The target was a bacterial RES family NAD+ phosphorylase, possibly one domain of a larger protein. The site combined a hydrophobic patch, a pair of lysines and stretches of exposed backbone.

Target sequence: MASIAKALQFVSLRCPSSLPRLMVQVWRLVKEKYAESAFSGDGARQAGGRFNSPGQPVVYTSESLALAELEILVHLPTSHLLDTYAAFRASLPETSVESLDREALPDDWRANPVPRGVQAVGDEWLQSGRSLALRVPSAVVPAEANVLVNPEHSDIEAVEVDGPFNPEADDRLL

Starting minibinder, 82 residues: MSKELREKILRVSKESDRLFIDYIENGNEESLKKLLELFKENSDLFLIDSSGLGEEVREALKDMKYDYKIIEEHLRKRRRRR

In silico complex, binder last:
């Protein structure tokens, strides 16, 4: 009796690590010639982005391929732009994705040029190392999200990358 | 082709990509301005016949010419809208 009860308690104390991991999928478009370094974060390290200052590698992805295309086309609206681009799909554990509280953003977070206060939010997240990825609102489609991935995070190996794919944008979009 | 010219082509190509991508991804108008200045200062590179050149140099010239075409068309459209 006691050994059976102890064994059952031991089993019930071990949360099943075999529970299916829920995965989120995100998309990244890069110039085709840089496809082999698509997830290095070097572009954002060099130039910065809306959510990071120069000097810190970070990979910008979108929650859908359509959003990824809009993020590029908004500044140079021509269907020919995507002719030189390749698409990648990345899968990462849902539990590795932190969501940014919109209330943490300054009111001018969508402004151009990019406000330093917005970059500081992402810089703090990168420096903290607390999560593999950060879901942030899109300045282009604020109801939707982009996902920042820290390529230097200890869990980076959980990111599963598929591609390249042809973006196949319809010529009628522009 | 001289070693110096080859190195110039590759350096200008890399810098033009950085500026182009910063404009495309971040909307950084200063990077667009710098990109146009870079192309103007190196316009002699657009006259080079790339046939018979090494693959890396040919691709760099091809990419710059294509990006210039796209940017030029974009700017032409922006002027009409104003």

All structures and binding effects described here were computed, and none was measured.

The binder approached with its first and third helices. Its F20, I24, I70, I71 and H74 gathered around target L76, while its D17, D63 and D67 formed salt bridges with target K31 and K33. Each design was compared with the parent sequence, meaning the best one found up to that point.

Variant R18W+E25Q was predicted to be a severely compromised binder. Both residues lay on helix 1, with R18 only grazing target Q46 and E25 grazing target L29 and H75. The variant could not be placed reliably on the target, which such faint original contacts did not explain.

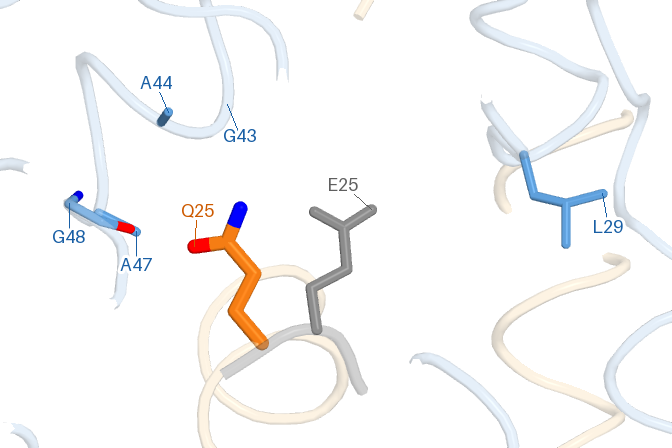
E25Q overlaid on the parent's pose near target L29, A47 and G48, with the old side chain gray, the new one orange and target residues blue. In every panel, a dashed line is a polar contact in that particular model; the text goes by what most predictions agree on, which may be fewer bonds.

In this binder, N26H+D63W sharply reduced predicted binding. H26 kept the hydrogen bond to the target's G48 backbone and added contact with G49. On helix 3, W63 traded a salt bridge with target K33 for packing against K31 and T84. Binder F20 and I21 lost contact with target K31, and I24 lost its backbone hydrogen bond to target H75, suggesting that the new bulk disturbed the fit.

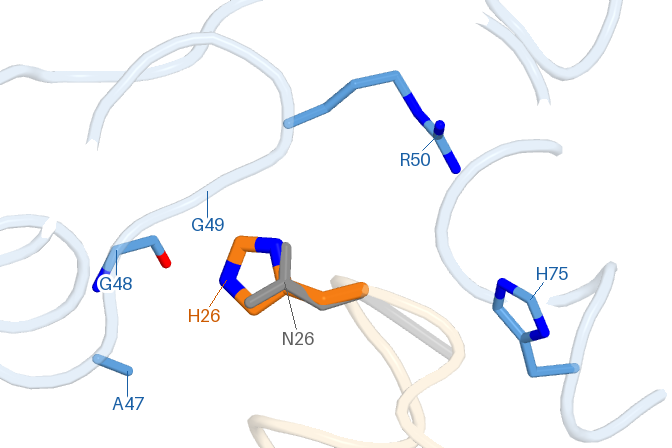
N26H beside target G48, G49 and H75.

Scoring of I24V placed its predicted binding above that of the parent sequence. Although one carbon smaller, valine kept the packing against target I72, L76 and L81 and the backbone hydrogen bond to H75. Binder S13, Y66 and I70 gained contacts with target K33, D83 and H80, respectively, while D17 lost its salt bridge to target K31. The smaller side chain may have let the helices settle more comfortably. I24V was carried forward.

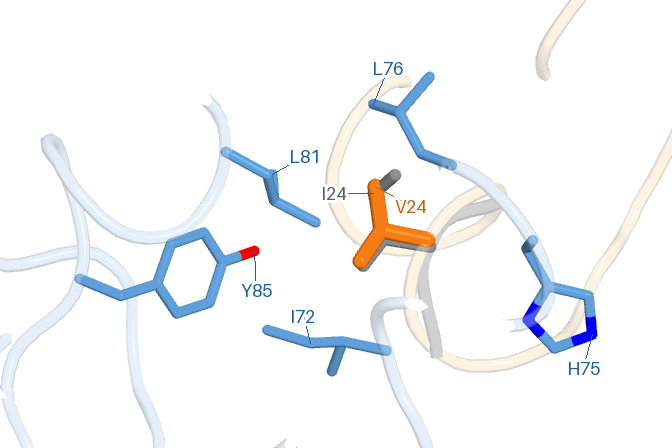
I24V among target I72, H75, L76 and L81.

Variant F20V behaved in the model as a much weaker binder. The phenylalanine on helix 1 had spanned target K31, L76 and L81, whereas valine made no lasting contact. Shortening this side chain probably left a gap in the hydrophobic center of the interface.

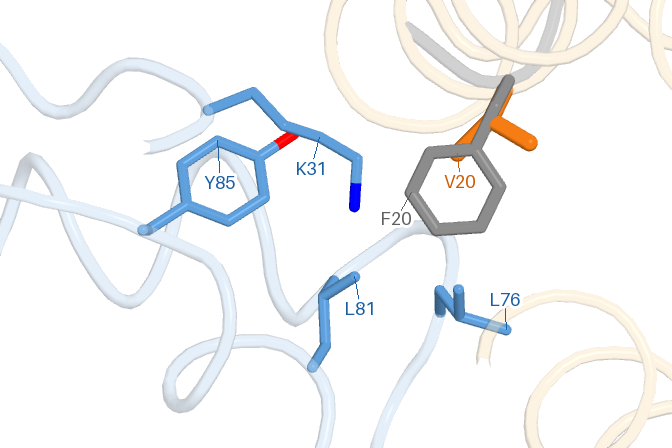
F20V facing target K31, L76 and L81.

N26A+G27K greatly lowered predicted binding. Alanine could not make the side-chain hydrogen bond to target G48. In the loop after helix 1, K27 bonded to the target's E71 backbone and packed against its V74 and H75, but binder V24 lost its hydrogen bond to H75. The new contacts apparently did not offset the losses, though either change could have been responsible.

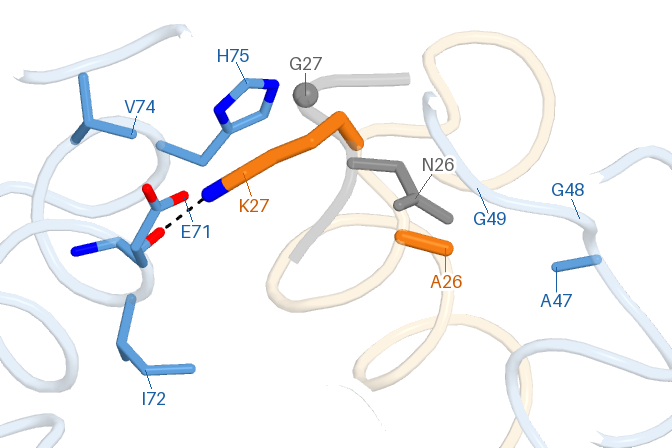
N26A and G27K near target G48, E71, V74 and H75.

Y68H+I70L was predicted to rank above the parent sequence. Position 68 on helix 3 had no stable target contact with either side chain. At position 70, isoleucine had touched target L76 and H80, while leucine lay against H80 and L81. Its different branching may have suited this patch, but the two changes were never tested apart. Both entered the parent sequence.

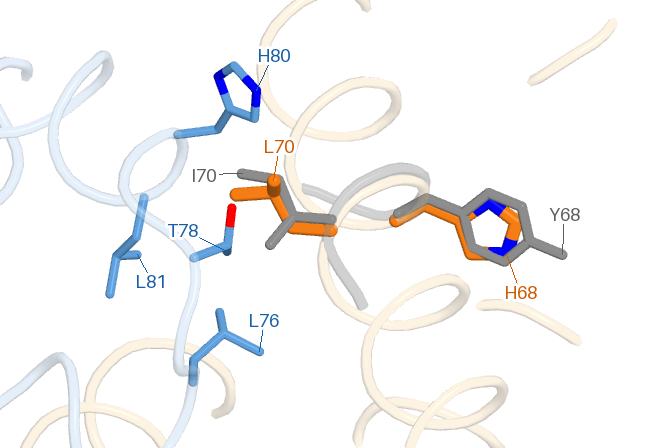
I70L and Y68H, with target L76, H80 and L81.

Variant E25P was modelled as a far poorer binder. Glutamate had lightly brushed target L29, E71, I72, H75 and Y85, and proline brushed only E71 and H75. Next door, binder V24 lost contact with target L81. Proline lacks a backbone amide hydrogen and may have distorted the end of helix 1.

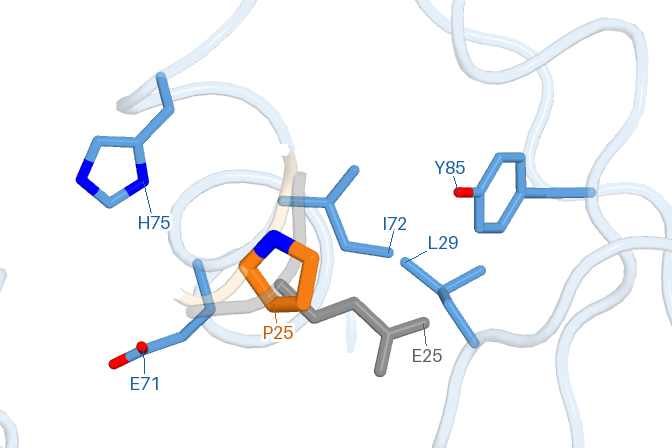
E25P near target E71, I72, H75 and Y85.

S13Q reduced predicted binding. Both serine and the longer glutamine, on helix 1, made only marginal contact with target K33. Binder D17 even regained its salt bridge with target K31, so the contacts offered no clear reason for the decline.

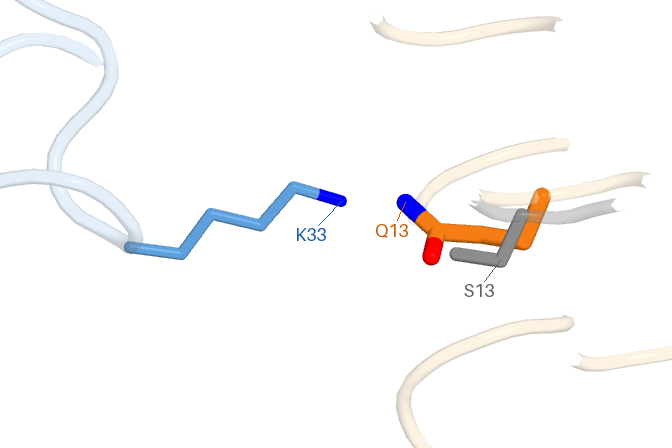
S13Q beside target K33.

Scoring of S13A put its expected binding about level with the parent sequence. Alanine gave up the faint contact with target K33, suggesting that the serine hydroxyl contributed little. The parent sequence kept S13.

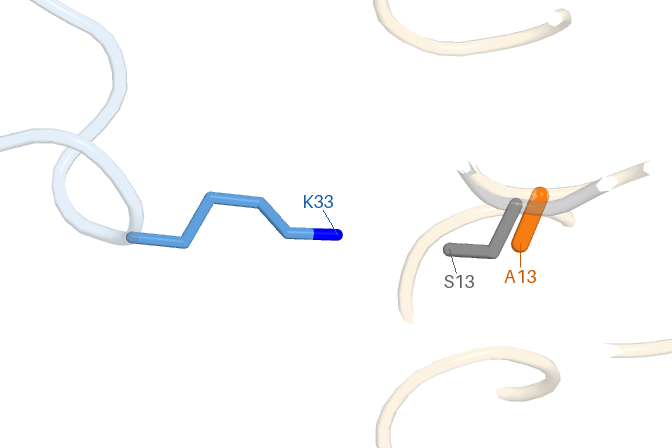
S13A beside target K33.

Variant D63W+D67Q was predicted to be badly compromised. It removed both helix 3 carboxylates that had paired with the target's lysines, D63 with K33 and D67 with K31, and no dependable binding mode emerged. Lost charge pairing was a plausible cause, as was the bulk of tryptophan.

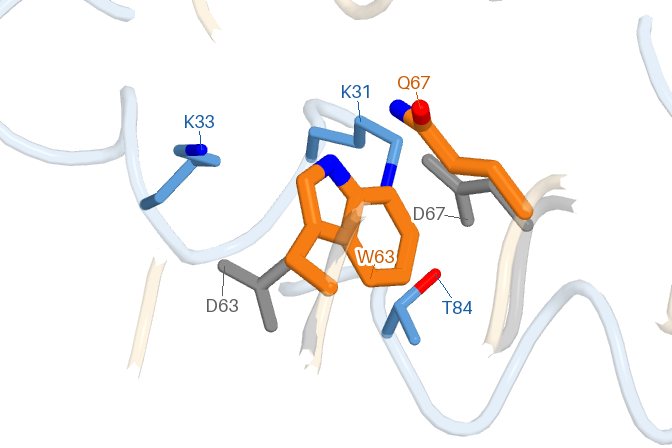
D63W and D67Q overlaid on the parent's pose, with target K31, K33 and T84.

R18K left predicted binding essentially unaltered. Arginine had no persistent target contact in this parent sequence, and lysine only skimmed target Q46. Exchanging one long, positive side chain for another seemed to matter little at this edge, and the change was not kept.

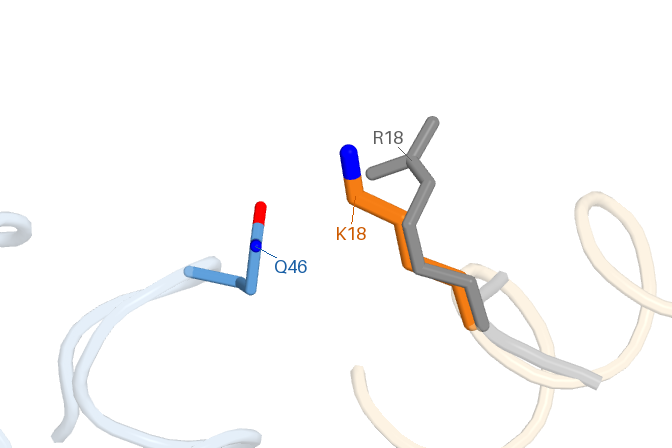
R18K near target Q46.

D67E fell below the parent sequence in computed binding. Glutamate preserved the salt bridge to target K31, but binder Y66 lost its hydrogen bond to target D83, and L70 lost contact with target H80. The extra methylene may have nudged helix 3 out of place, a cost that new polar contacts from binder D17 and E25 did not appear to repay.

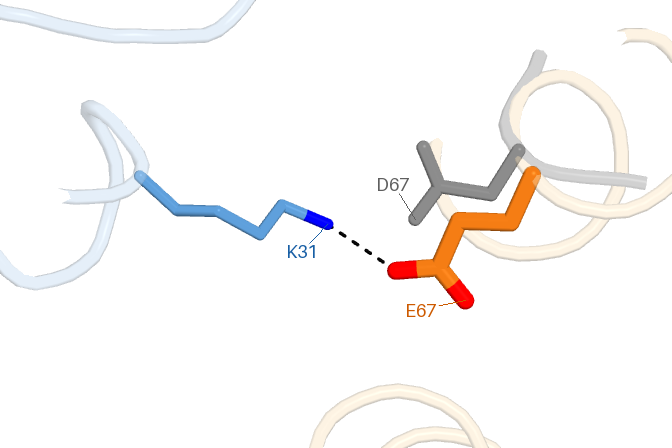
D67E facing target K31.

Variant G27Y was predicted to be a weaker binder. Glycine had scarcely reached target H75, while tyrosine packed against H75 and N112. Added contact therefore brought no benefit, perhaps because the loop needed a backbone shape that glycine adopts more easily.

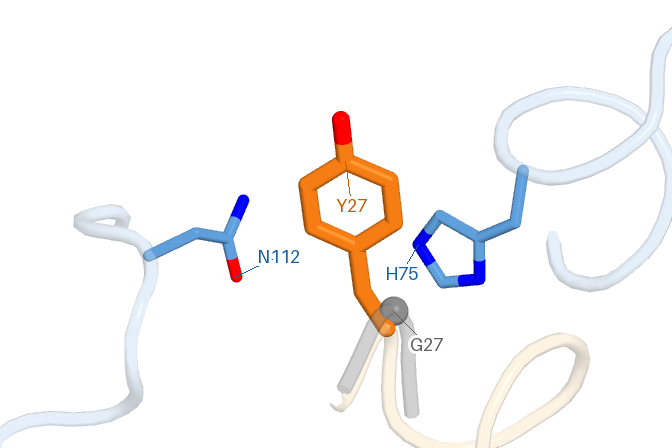
G27Y beside target H75 and N112.

D67G cut predicted binding steeply. Glycine abolished this position's salt bridge to target K31, and binder Y66 again lost its bond to target D83. Glycine also tends to destabilize helices. Read alongside D67E, the result suggested that both the charge and the short reach of aspartate mattered.

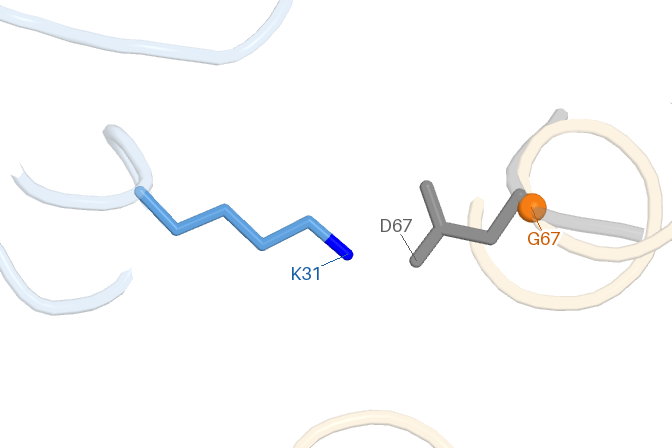
D67G facing target K31.

Scoring of R18F+L36V placed it above the parent sequence in predicted binding. Where arginine had made no lasting contact, F18 packed against target A47, whose methyl group offered a small nonpolar surface. Position 36, on helix 2, stayed clear of the target as both leucine and valine. The new packing was a plausible source of the gain, but an effect of V36 on the fold could not be excluded. Both changes were retained.

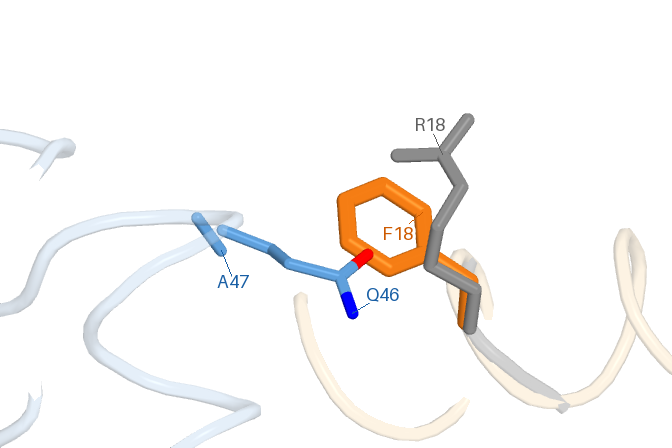
R18F near target Q46 and A47.

Variant D22Y+E25Y behaved in the model as a heavily compromised binder. On helix 1, D22 had just touched target A47, and E25 by now formed a hydrogen bond with target Y85. No reliable complex was obtained with the two tyrosines, whose rings may have crowded this part of the interface.

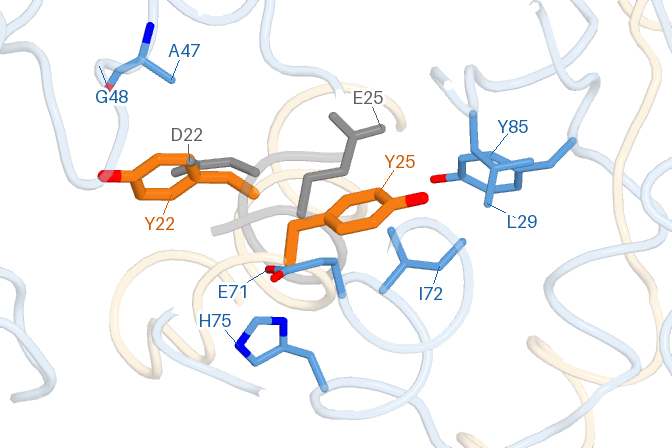
D22Y and E25Y overlaid on the parent's pose, near target A47, H75 and Y85.

Y23N greatly reduced predicted binding. The tyrosine on helix 1 had both packed against target H75 and hydrogen-bonded to its backbone. The variant had no convincing placement, probably because asparagine, though able to form hydrogen bonds, lacked the ring's reach and surface.

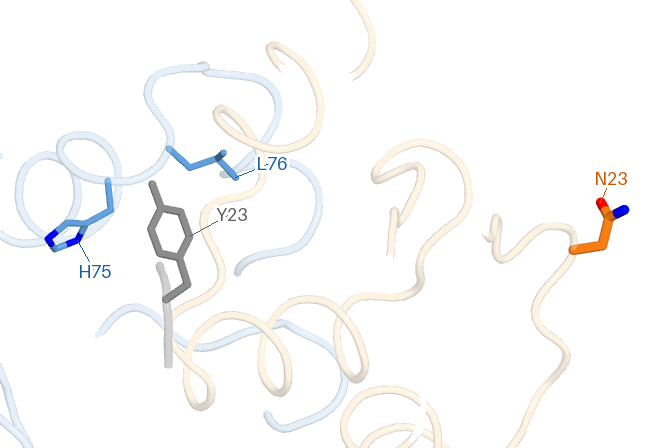
Y23N overlaid on the parent's pose, beside target H75 and L76.

The best design overall carried R18F+I24V+L36V+Y68H+I70L. It was predicted to bind far better than the starting sequence, with a confidently modelled interface.

Final sequence: MSKELREKILRVSKESDFLFIDYVENGNEESLKKLVELFKENSDLFLIDSSGLGEEVREALKDMKYDHKLIEEHLRKRRRRR

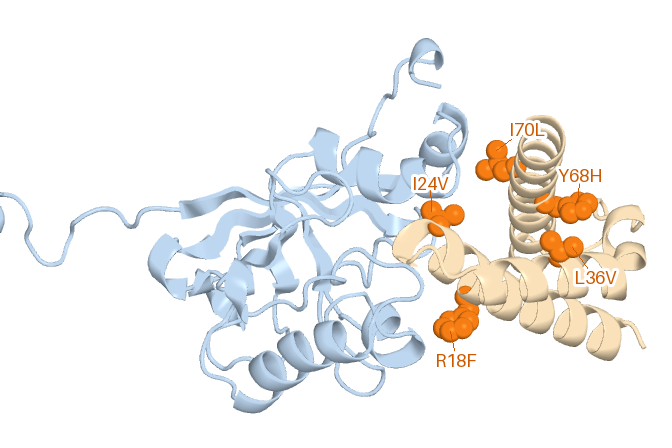
The final complex, with the target pale blue, the binder pale orange and side chains that differ from the start as orange spheres.

For this target, the predictions favored a closely fitted hydrophobic center over L76, L81 and I72, supplied by the binder's large F20 and compact V24, with L70 and H74 alongside. Target H75 was best met by an aromatic hydrogen-bond donor at binder position 23. The target's K31 and K33 were matched by binder aspartates 17, 63 and 67, with the clearest evidence at 67, while binder I21 packed against target K31 and Y34. Around the rim, binder E25, N26 and Y66 hydrogen-bonded to target Y85, G48, and H80 and D83, respectively, and F18 covered target A47.

The predictions argued against shrinking the binder's F20 or Y23, lengthening or removing the side chain of D67, or placing proline at 25, glutamine at 13 or a large residue at 27. Paired changes that included tryptophan at 18 or 63, or tyrosines at 22 and 25, also fared poorly. Extra contacts were often predicted to be of no help when existing ones were disturbed.